Mutating a nanobody against a Salinicoccus YueH-like protein

The binder covered a mostly helical surface of the target, a YueH-like protein from Salinicoccus, where many acidic side chains lay alongside a few nonpolar ones and a pair of histidines. The binder was a 125-residue nanobody that reached this surface with its three CDR loops and part of its framework.

Target sequence, possibly one domain of the protein: MQQTKIDIGGATAPAYIYDNDKETYIISIPYINFSLELSQALPREDAEDEIIAHLFHMMDEDECAEIAGTLMDAADKQ

Starting binder: QVQLQESGGGLVQPGGSLRLSCAASGFTDNIIAMGWFRQAPGKEREFVAASNLRYGSTNYADSVKGRFTISTDNAKNTVYLQMNSLNSGDTAVYYCAALQREPTPGGYYKPTAYWGQGTQVTVSS

Here is the predicted structure of the unmutated complex.
């Protein structure tokens, strides 16, 4: 499991990326009650788009893109 | 240029149903998602539902889960919102939204949001 830090509205929050049997990532951001399961077979840009699509309802598109990139950087370190 | 056109709003009795449509033009292969937001008088705009057009995953606000269904027709770049079991709390202007990656002057692509003009949904007896 990887832990990273993301910026949400100017505040730093922890995020967690769990490798589920080399098949999926499970992503959790507890401070905003966010959880998402992604296939590891997705190309990185498509995985980022999936994250962005699920974040957009609570933050603007620039924040979504930054967070998605940070989460996938942490996922790729596993 | 991306343009969104909503339709399907109207007046409905409590417990009734409506189906909203949003047709998009000017989209490229860089589309991320389409969805719906709503705004009631005196309130901030709130999320309703969205779908990733490439993979079809969906997300719903808790207040509409089990009553509203988002669907897409990828051949037409159109998103639909089937609204069932409507109540007075659903009265609002419903906006279609889309996210598409657009080129920047720096040579990178970034997500950009586009918004429709809104369609009124009124639930009253």
């Amino acid at each position: 499991m990887q832990q990273t830090k993301i910026d949400i509205g100017g505040a730093t929050a922890p995020a967690y990326i769990y490798d589920n049997d080399k098949e999926t990532y499970i992503i959790s951001i507890p401070y905003i009650n966010f959880s998402l399961e992604l296939s590891q077979a997705l190309p990185r840009e498509d995985a980022e788009d999936e994250i962005i699509a699920h974040l957009f309802h609570m933050m603007d598109e620039d924040e979504c893109a930054e967070i998605a990139g940070t989460l996938m950087d942490a996922a790729d370190k596993q | 240029q991306v343009q969104l056109q909503e339709s399907g709003g109207g007046l409905v009795q409590p417990g009734g149903s409506l189906r909203l449509s949003c047709a998009a033009s000017g989209f490229t292969d860089n589309i991320i998602a389409m969805g719906w937001f709503r705004q009631a008088p005196g309130k901030e705009r709130e999320f309703v539902a969205a779908s990733n057009l490439r993979y079809g995953s969906t997300n719903y606000a808790d207040s509409v889960k089990g009553r509203f269904t988002i669907s897409t027709d990828n051949a037409k770049n159109t998103v639909y919102l089937q609204m069932n079991s409507l109540n007075s709390g659903d009265t609002a202007v419903y906006y279609c939204a889309a996210l598409q990656r657009e080129p920047t002057p720096g040579g990178y692509y970034k997500p950009t949001a586009y918004w429709g003009q809104g369609t009124q949904v009124t639930v009253s007896s």

All structures and outcomes here came from a structural model and were never verified by measurement. Residues were numbered sequentially along each chain, not by an antibody scheme. Every mutation was in the binder, and each trial was built on and compared with the best design so far, called the working design.

Trial 1 was p.Leu99Asn in CDR3, where the leucine had packed against target Phe56. With this mutation, the complex was predicted to be less stable. No reliable pose emerged, so the new contacts were unknown. A polar amide was probably a poor substitute for leucine against an aromatic ring.

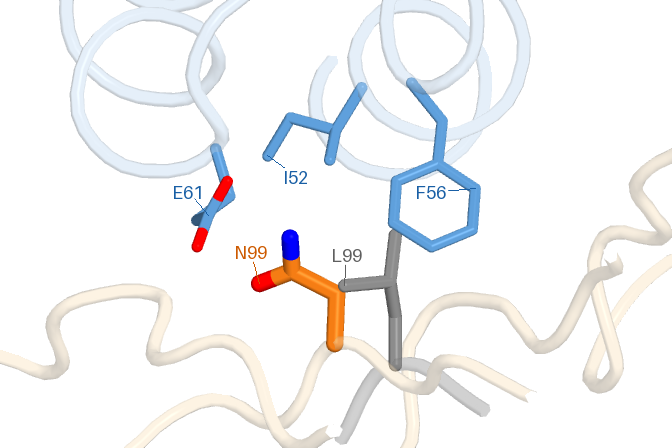
Close-up of p.Leu99Asn near target Ile52, Phe56 and Glu61, with the old side chain gray, the new one orange and target residues blue. The close-ups each come from a single predicted structure, whose polar contacts are dashed; the description keeps to bonds found in a majority of the models.

Trial 2 was p.Ile32His/p.Ala113Tyr. Ile32 in CDR1 had rested on target Asp49 and Ile52, while Ala113 in CDR3 had touched target Phe56 and made a backbone hydrogen bond to Glu61. Under these mutations, predicted affinity went down. The model could not place the binder with confidence. Either ring might have crowded a close-fitting site, but their effects could not be separated.

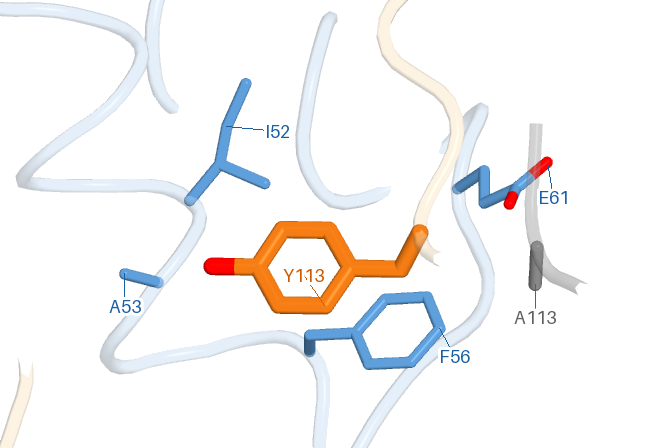
Close-up of p.Ala113Tyr with target Ile52, Ala53, Phe56 and Glu61.

Trial 3 was p.Tyr55Arg in CDR2. The tyrosine had lain against target Leu42 and Asp46, hydrogen bonding to the latter. Given this mutation, predicted binding stayed level, and the working design was unchanged. Arginine kept the Leu42 contact and formed a salt bridge with target Glu50, apparently trading one polar interaction for another of similar worth.

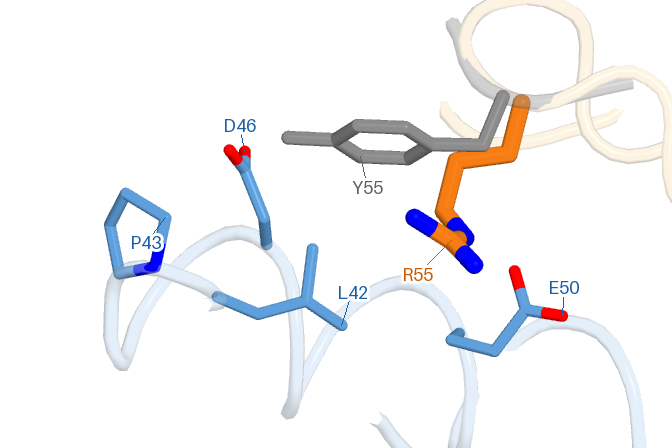
Close-up of p.Tyr55Arg with target Leu42, Pro43, Asp46 and Glu50.

Trial 4 was p.Arg54Phe/p.Thr58Asp, both in CDR2. Arg54 had formed salt bridges with target Asp46 and Asp49, and Thr58 had only grazed target His54. Owing to this pair, the modelled complex weakened. Its pose was uncertain. Removing a positive charge and adding a negative one plausibly worked against binding to so acidic a surface.

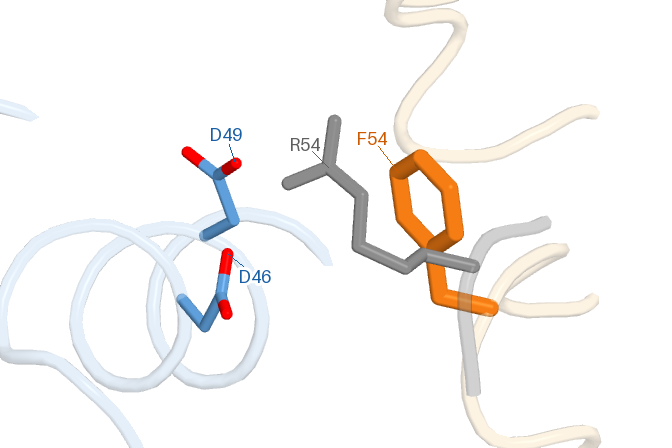
Close-up of p.Arg54Phe with target Asp46 and Asp49.

Trial 5 was p.Ile32Ala/p.Ser57Glu. Ile32 had covered target Asp49 and Ile52, and Ser57 in CDR2 had hydrogen bonded to target Glu50. The computed outcome was a binder likely looser than the working design. No dependable structure came out. Alanine offered less packing surface, and glutamate would have faced a like charge, so either could have been responsible.

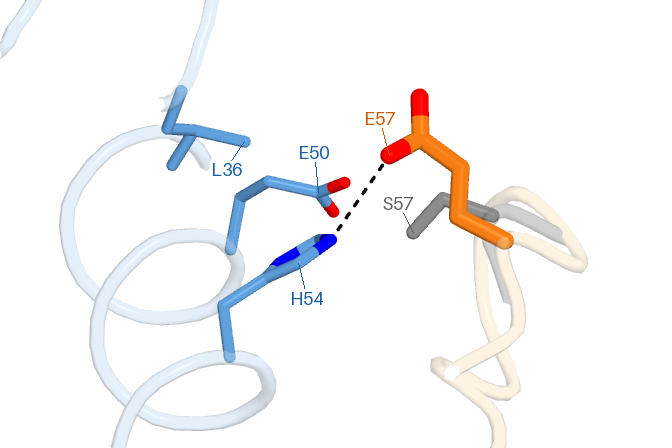
Close-up of p.Ser57Glu with target Leu36, Glu50 and His54.

Trial 6 was p.Thr58Gln/p.Pro111Asn. Thr58 had brushed target His54, and Pro111 in CDR3 had sat against target Ala65. With both mutations, the complex was expected to be less stable. The binder's placement was unresolved. Asparagine might have spoiled a nonpolar contact, although a contribution from the glutamine could not be excluded.

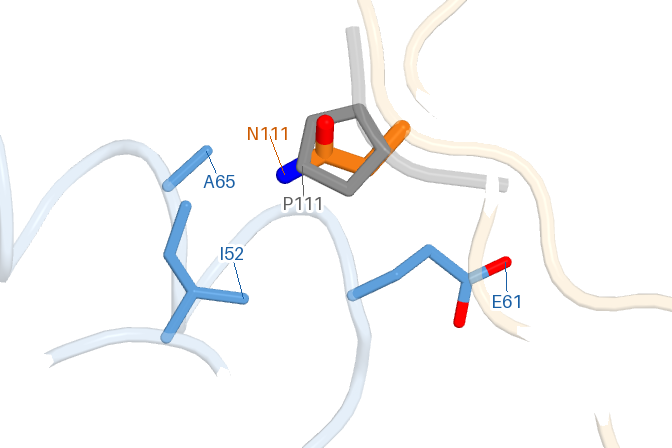
Close-up of p.Pro111Asn with target Ile52, Glu61 and Ala65.

Trial 7 was p.Tyr109Val/p.Pro111Val in CDR3. Tyr109 had made no consistent contact with the target, and Pro111 had touched target Ala65. Under these mutations, predicted affinity went up, and the variant became the working design. Val109 packed against target Glu48 and Ala65, and Val111 against target Ile52 and Glu61. Binder Ala113 lost its backbone hydrogen bond to Glu61. The two compact, branched side chains seemed to fit the surface well enough to outweigh that loss, though neither could be credited alone.

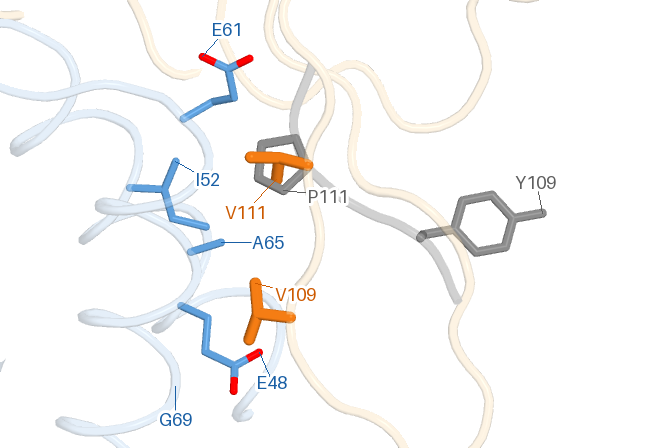
Close-up of p.Tyr109Val/p.Pro111Val with target Glu48, Ile52, Glu61, Ala65 and Gly69.

Trial 8 was p.Arg101Leu/p.Ala113Pro in CDR3. Arg101 had lain along target Glu45 and formed salt bridges with Glu48 and Asp49, while Ala113 had contacted target Phe56 and Glu61. Given this pair, predicted binding dropped sharply. No trustworthy pose was found. Leucine could not pair with the acidic cluster, and proline might also have distorted the loop's backbone.

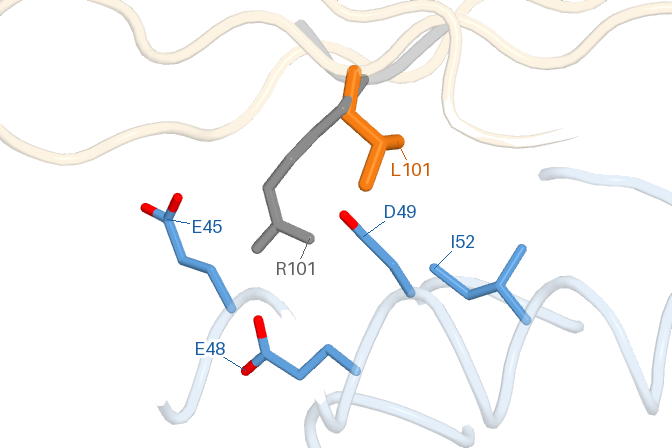
Close-up of p.Arg101Leu, laid onto the earlier design's pose, with target Glu45, Glu48, Asp49 and Ile52.

Trial 9 was p.Ile32Val/p.Val109Thr. Ile32 had packed against target Asp49 and Ile52, and Val109 against target Glu48 and Ala65. Owing to these mutations, the modelled complex weakened. Val32 kept Asp49 but no longer reached Ile52, and Thr109 exchanged its packing for a hydrogen bond to Glu48. One new hydrogen bond apparently did not repay the nonpolar contact lost across the two sites.

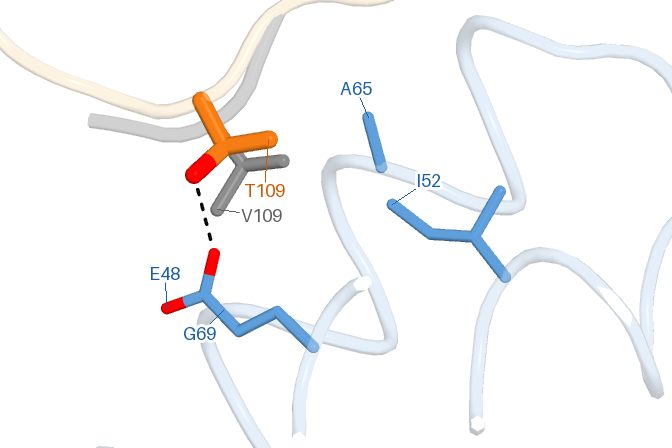
Close-up of p.Val109Thr with target Glu48, Ile52, Ala65 and Gly69.

Trial 10 was p.Arg54Lys/p.Arg101Gly. In the working design, Arg54 had paired with target Asp46, and Arg101 had engaged target Glu45, Glu48 and Asp49. The computed outcome was a binder likely far looser than the working design. The model settled on no convincing arrangement. Lysine preserved the charge at 54, so suspicion fell on position 101, which had lost its charge in trial 8 as well.

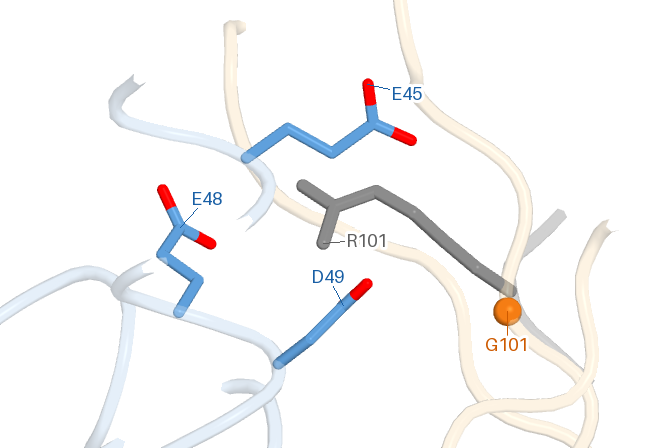
Close-up of p.Arg101Gly with target Glu45, Glu48 and Asp49.

Trial 11 was p.Gly106Asp, at a CDR3 position with no lasting target contact. With this mutation, the complex was predicted to be about as stable as before, and the variant was not kept. The aspartate also stayed clear of the target, probably too far from its acids for the added charge to matter.

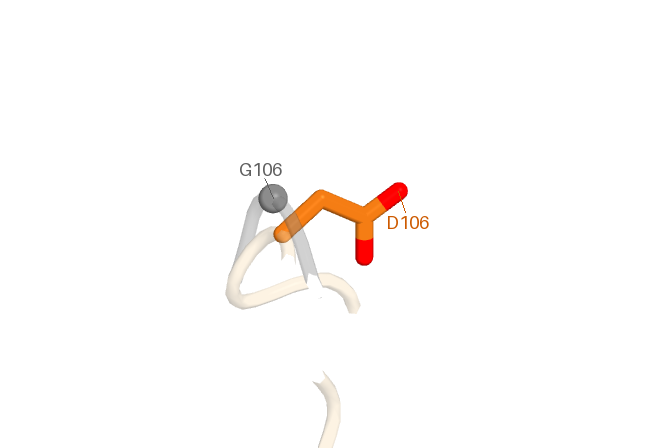
Close-up of p.Gly106Asp, with no target residue near enough to be drawn.

Trial 12 was p.Ala33Gly/p.Ala97Lys. Ala33 in CDR1 had rested on target Ala53, and Ala97 at the base of CDR3 had just reached target Phe56. Under these mutations, predicted affinity held steady, so neither was adopted. Lys97 lay against Phe56 and formed a salt bridge with target Glu61, while Gly33 only skimmed Phe56. Binder Ile32 and Asn52 picked up Ala53, and binder Ala50 met Phe56. However, binder Phe37 and Trp115 lost Phe56, and Ser57 lost its hydrogen bond to target Glu50. Gains and losses seemed to cancel.

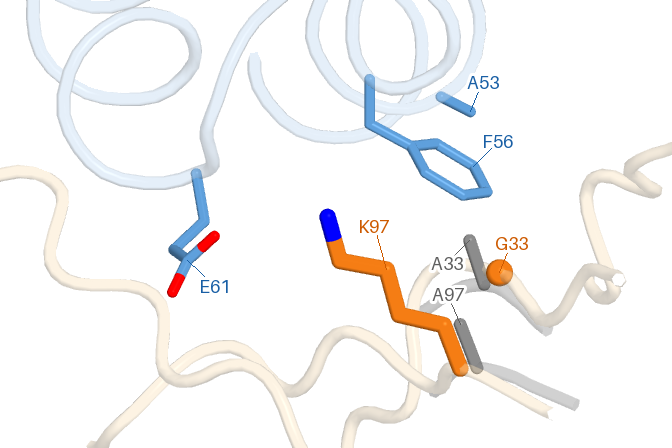
Close-up of p.Ala33Gly/p.Ala97Lys with target Ala53, Phe56 and Glu61.

Trial 13 was p.Arg54Ala/p.Tyr55Phe. Both old residues had bound target Asp46, Arg54 by a salt bridge and Tyr55 by packing and a hydrogen bond, and Tyr55 had also touched target Leu42. Given this pair, predicted binding stayed level, and the working design stood. Ala54 made no stable contact, Phe55 kept only Leu42, and binder Val111 gained target Ala65. The bonds to Asp46 thus looked dispensable, perhaps because exposed polar pairs gain little over contact with water.

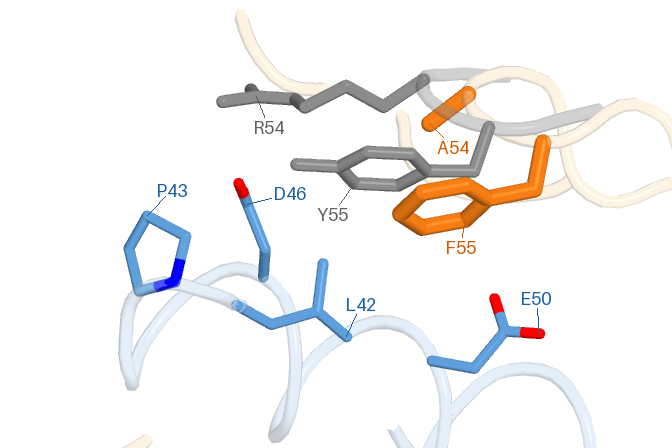
Close-up of p.Arg54Ala/p.Tyr55Phe with target Leu42, Pro43, Asp46 and Glu50.

Trial 14 was p.Arg54Lys/p.Tyr108Arg. Arg54 had paired with target Asp46, and Tyr108 in CDR3 had had no regular partner on the target. Owing to these mutations, the modelled complex strengthened, and both entered the working design. Lys54 kept the salt bridge and also packed against Asp46, while Arg108 formed a salt bridge with target Glu66. Extra positive charge plausibly suited the acidic surface, but the gain could not be assigned to either mutation.

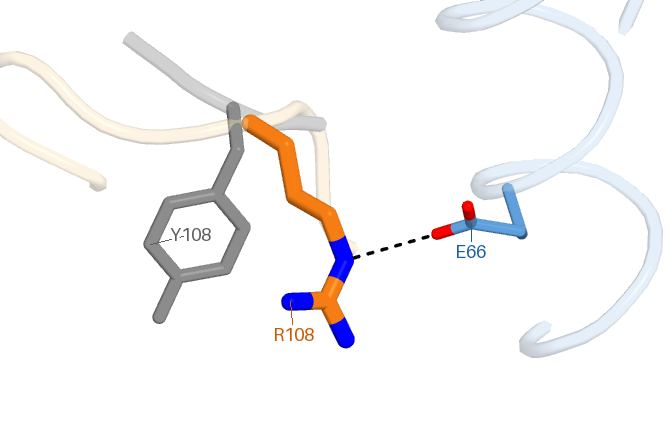
Close-up of p.Tyr108Arg with target Glu66.

Trial 15 was p.Arg101Lys. The arginine had packed against target Glu45, hydrogen bonded to its backbone, and formed salt bridges with Glu48 and Asp49. The computed outcome was a binder likely on par with the working design, which was retained. Lysine paired with Glu45 and Asp49 and packed against the latter. Binder Val109 lost its contacts, and Ala113 swapped packing on target Glu61 for a backbone hydrogen bond. Set beside the leucine and glycine variants, this suggested that positive charge mattered more at 101 than arginine's particular shape.

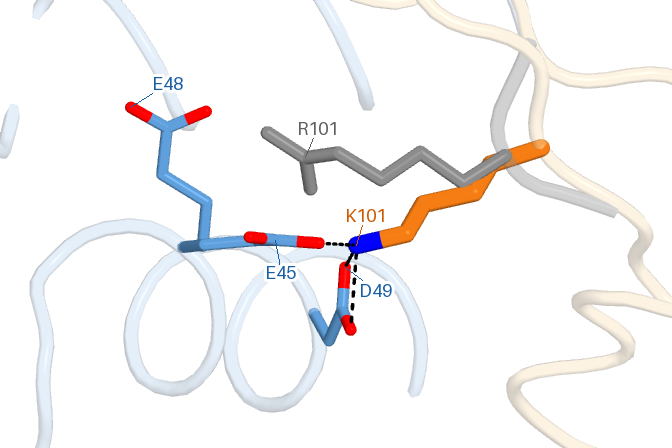
Close-up of p.Arg101Lys with target Glu45, Glu48 and Asp49.

Trial 16 was p.Tyr55Leu. The tyrosine had still been touching target Leu42 and Asp46, with a hydrogen bond to Asp46. With this mutation, the complex was predicted to be more stable, and it was carried forward. Leucine packed against target Leu42 and Glu50, and binder Arg101 gained a salt bridge with target Glu45. A branched aliphatic side chain probably fitted between Leu42 and the carbon stem of Glu50 better than a flat ring did.

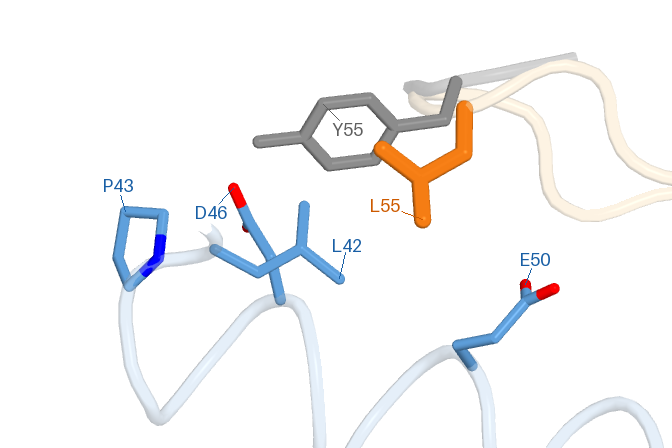
Close-up of p.Tyr55Leu with target Leu42, Pro43, Asp46 and Glu50.

Trial 17 was p.Arg108Pro. By this stage the arginine had shifted to rest on target Gly69, hydrogen bonding to its backbone and pairing with Asp73. Under this mutation, predicted affinity held steady, and Arg108 stayed in the working design. Proline made no persistent target contact, so the contacts did not explain the result. The arginine's bonds may have been worth little, which cautioned against crediting them for trial 14.

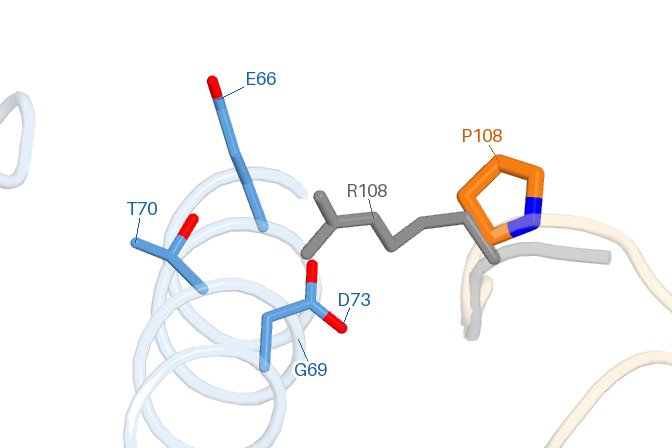
Close-up of p.Arg108Pro with target Glu66, Gly69, Thr70 and Asp73.

Trial 18 was p.Leu55Arg, replacing a side chain that had packed against target Leu42 and Glu50. Given this mutation, predicted binding dropped. As in trial 3, arginine touched Leu42 and formed a salt bridge with Glu50. Binder Arg108 gained a hydrogen bond to target Thr70, but binder Phe37 lost target His57 and Ala113 lost target Phe56. Arginine had matched tyrosine yet fell short of leucine, suggesting that close fit counted for more here than charge.

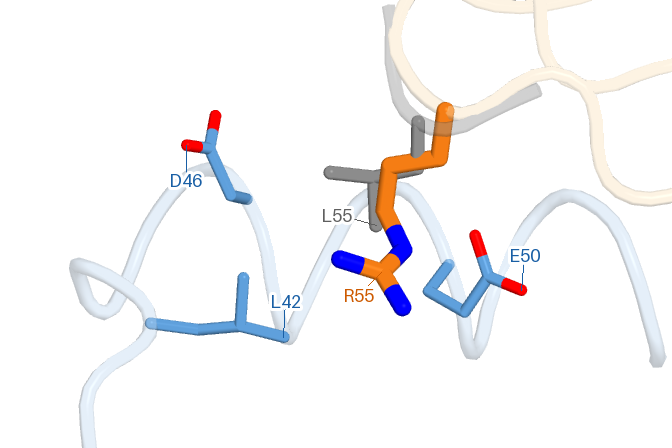
Close-up of p.Leu55Arg with target Leu42, Asp46 and Glu50.

Trial 19 was p.Val111Arg. The valine had sat against target Ile52 and Glu61. Owing to this mutation, the modelled complex weakened greatly. Arg111 kept Ile52 and formed salt bridges with target Glu48 and Asp49. Binder Arg101 lost Glu48 while gaining target Asp46, Val109 lost both its packing contacts, and Ala113 regained its backbone bond to Glu61. The long cation probably competed for acids already served by Arg101 and disturbed the neighboring packing.

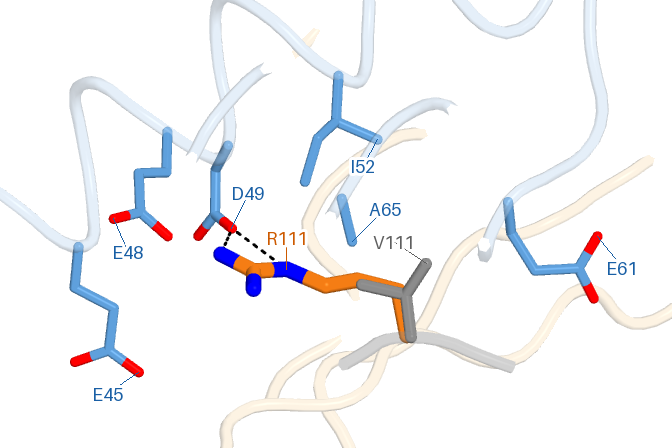
Close-up of p.Val111Arg with target Glu45, Glu48, Asp49, Ile52, Glu61 and Ala65.

The best design overall came from trial 16 and carried p.Arg54Lys/p.Tyr55Leu/p.Tyr108Arg/p.Tyr109Val/p.Pro111Val. It was predicted to bind far better than the starting nanobody, with a confidently modelled interface.

Final binder: QVQLQESGGGLVQPGGSLRLSCAASGFTDNIIAMGWFRQAPGKEREFVAASNLKLGSTNYADSVKGRFTISTDNAKNTVYLQMNSLNSGDTAVYYCAALQREPTPGGRVKVTAYWGQGTQVTVSS

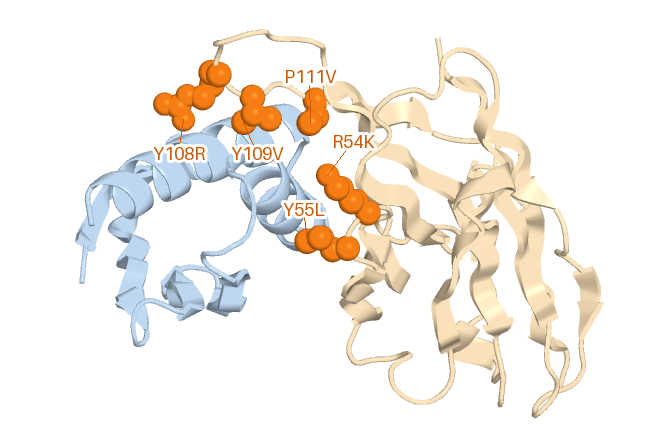
The whole final complex, with the target pale blue, the binder pale orange and side chains that differ from the start shown as orange spheres.

Overall, the predictions favored close nonpolar packing anchored by one well-placed positive charge. That charge was arginine or lysine at binder position 101, facing target Glu45, Glu48 and Asp49. The favored packing came from Leu99 on target Phe56, Ile32 and Val111 on target Ile52, Val109 on target Glu48 and Ala65, and Leu55 on target Leu42 and Glu50, with a small alanine at 113. Binder Phe37, Phe47 and Trp115 covered target Phe56 and His57, and binder Asn52 and Ser57 hydrogen bonded to Glu50, though none of these five was tested alone. Positions 54, 106 and 108 were more forgiving.

The predictions disfavored a polar residue at 99 and arginine in place of Leu55 or Val111, even when it made new salt bridges. On the weaker evidence of paired mutations, they also argued against removing the charge at 101, shortening Ile32, making 109 polar, putting tyrosine or proline at 113, and placing acids at 57 or 58.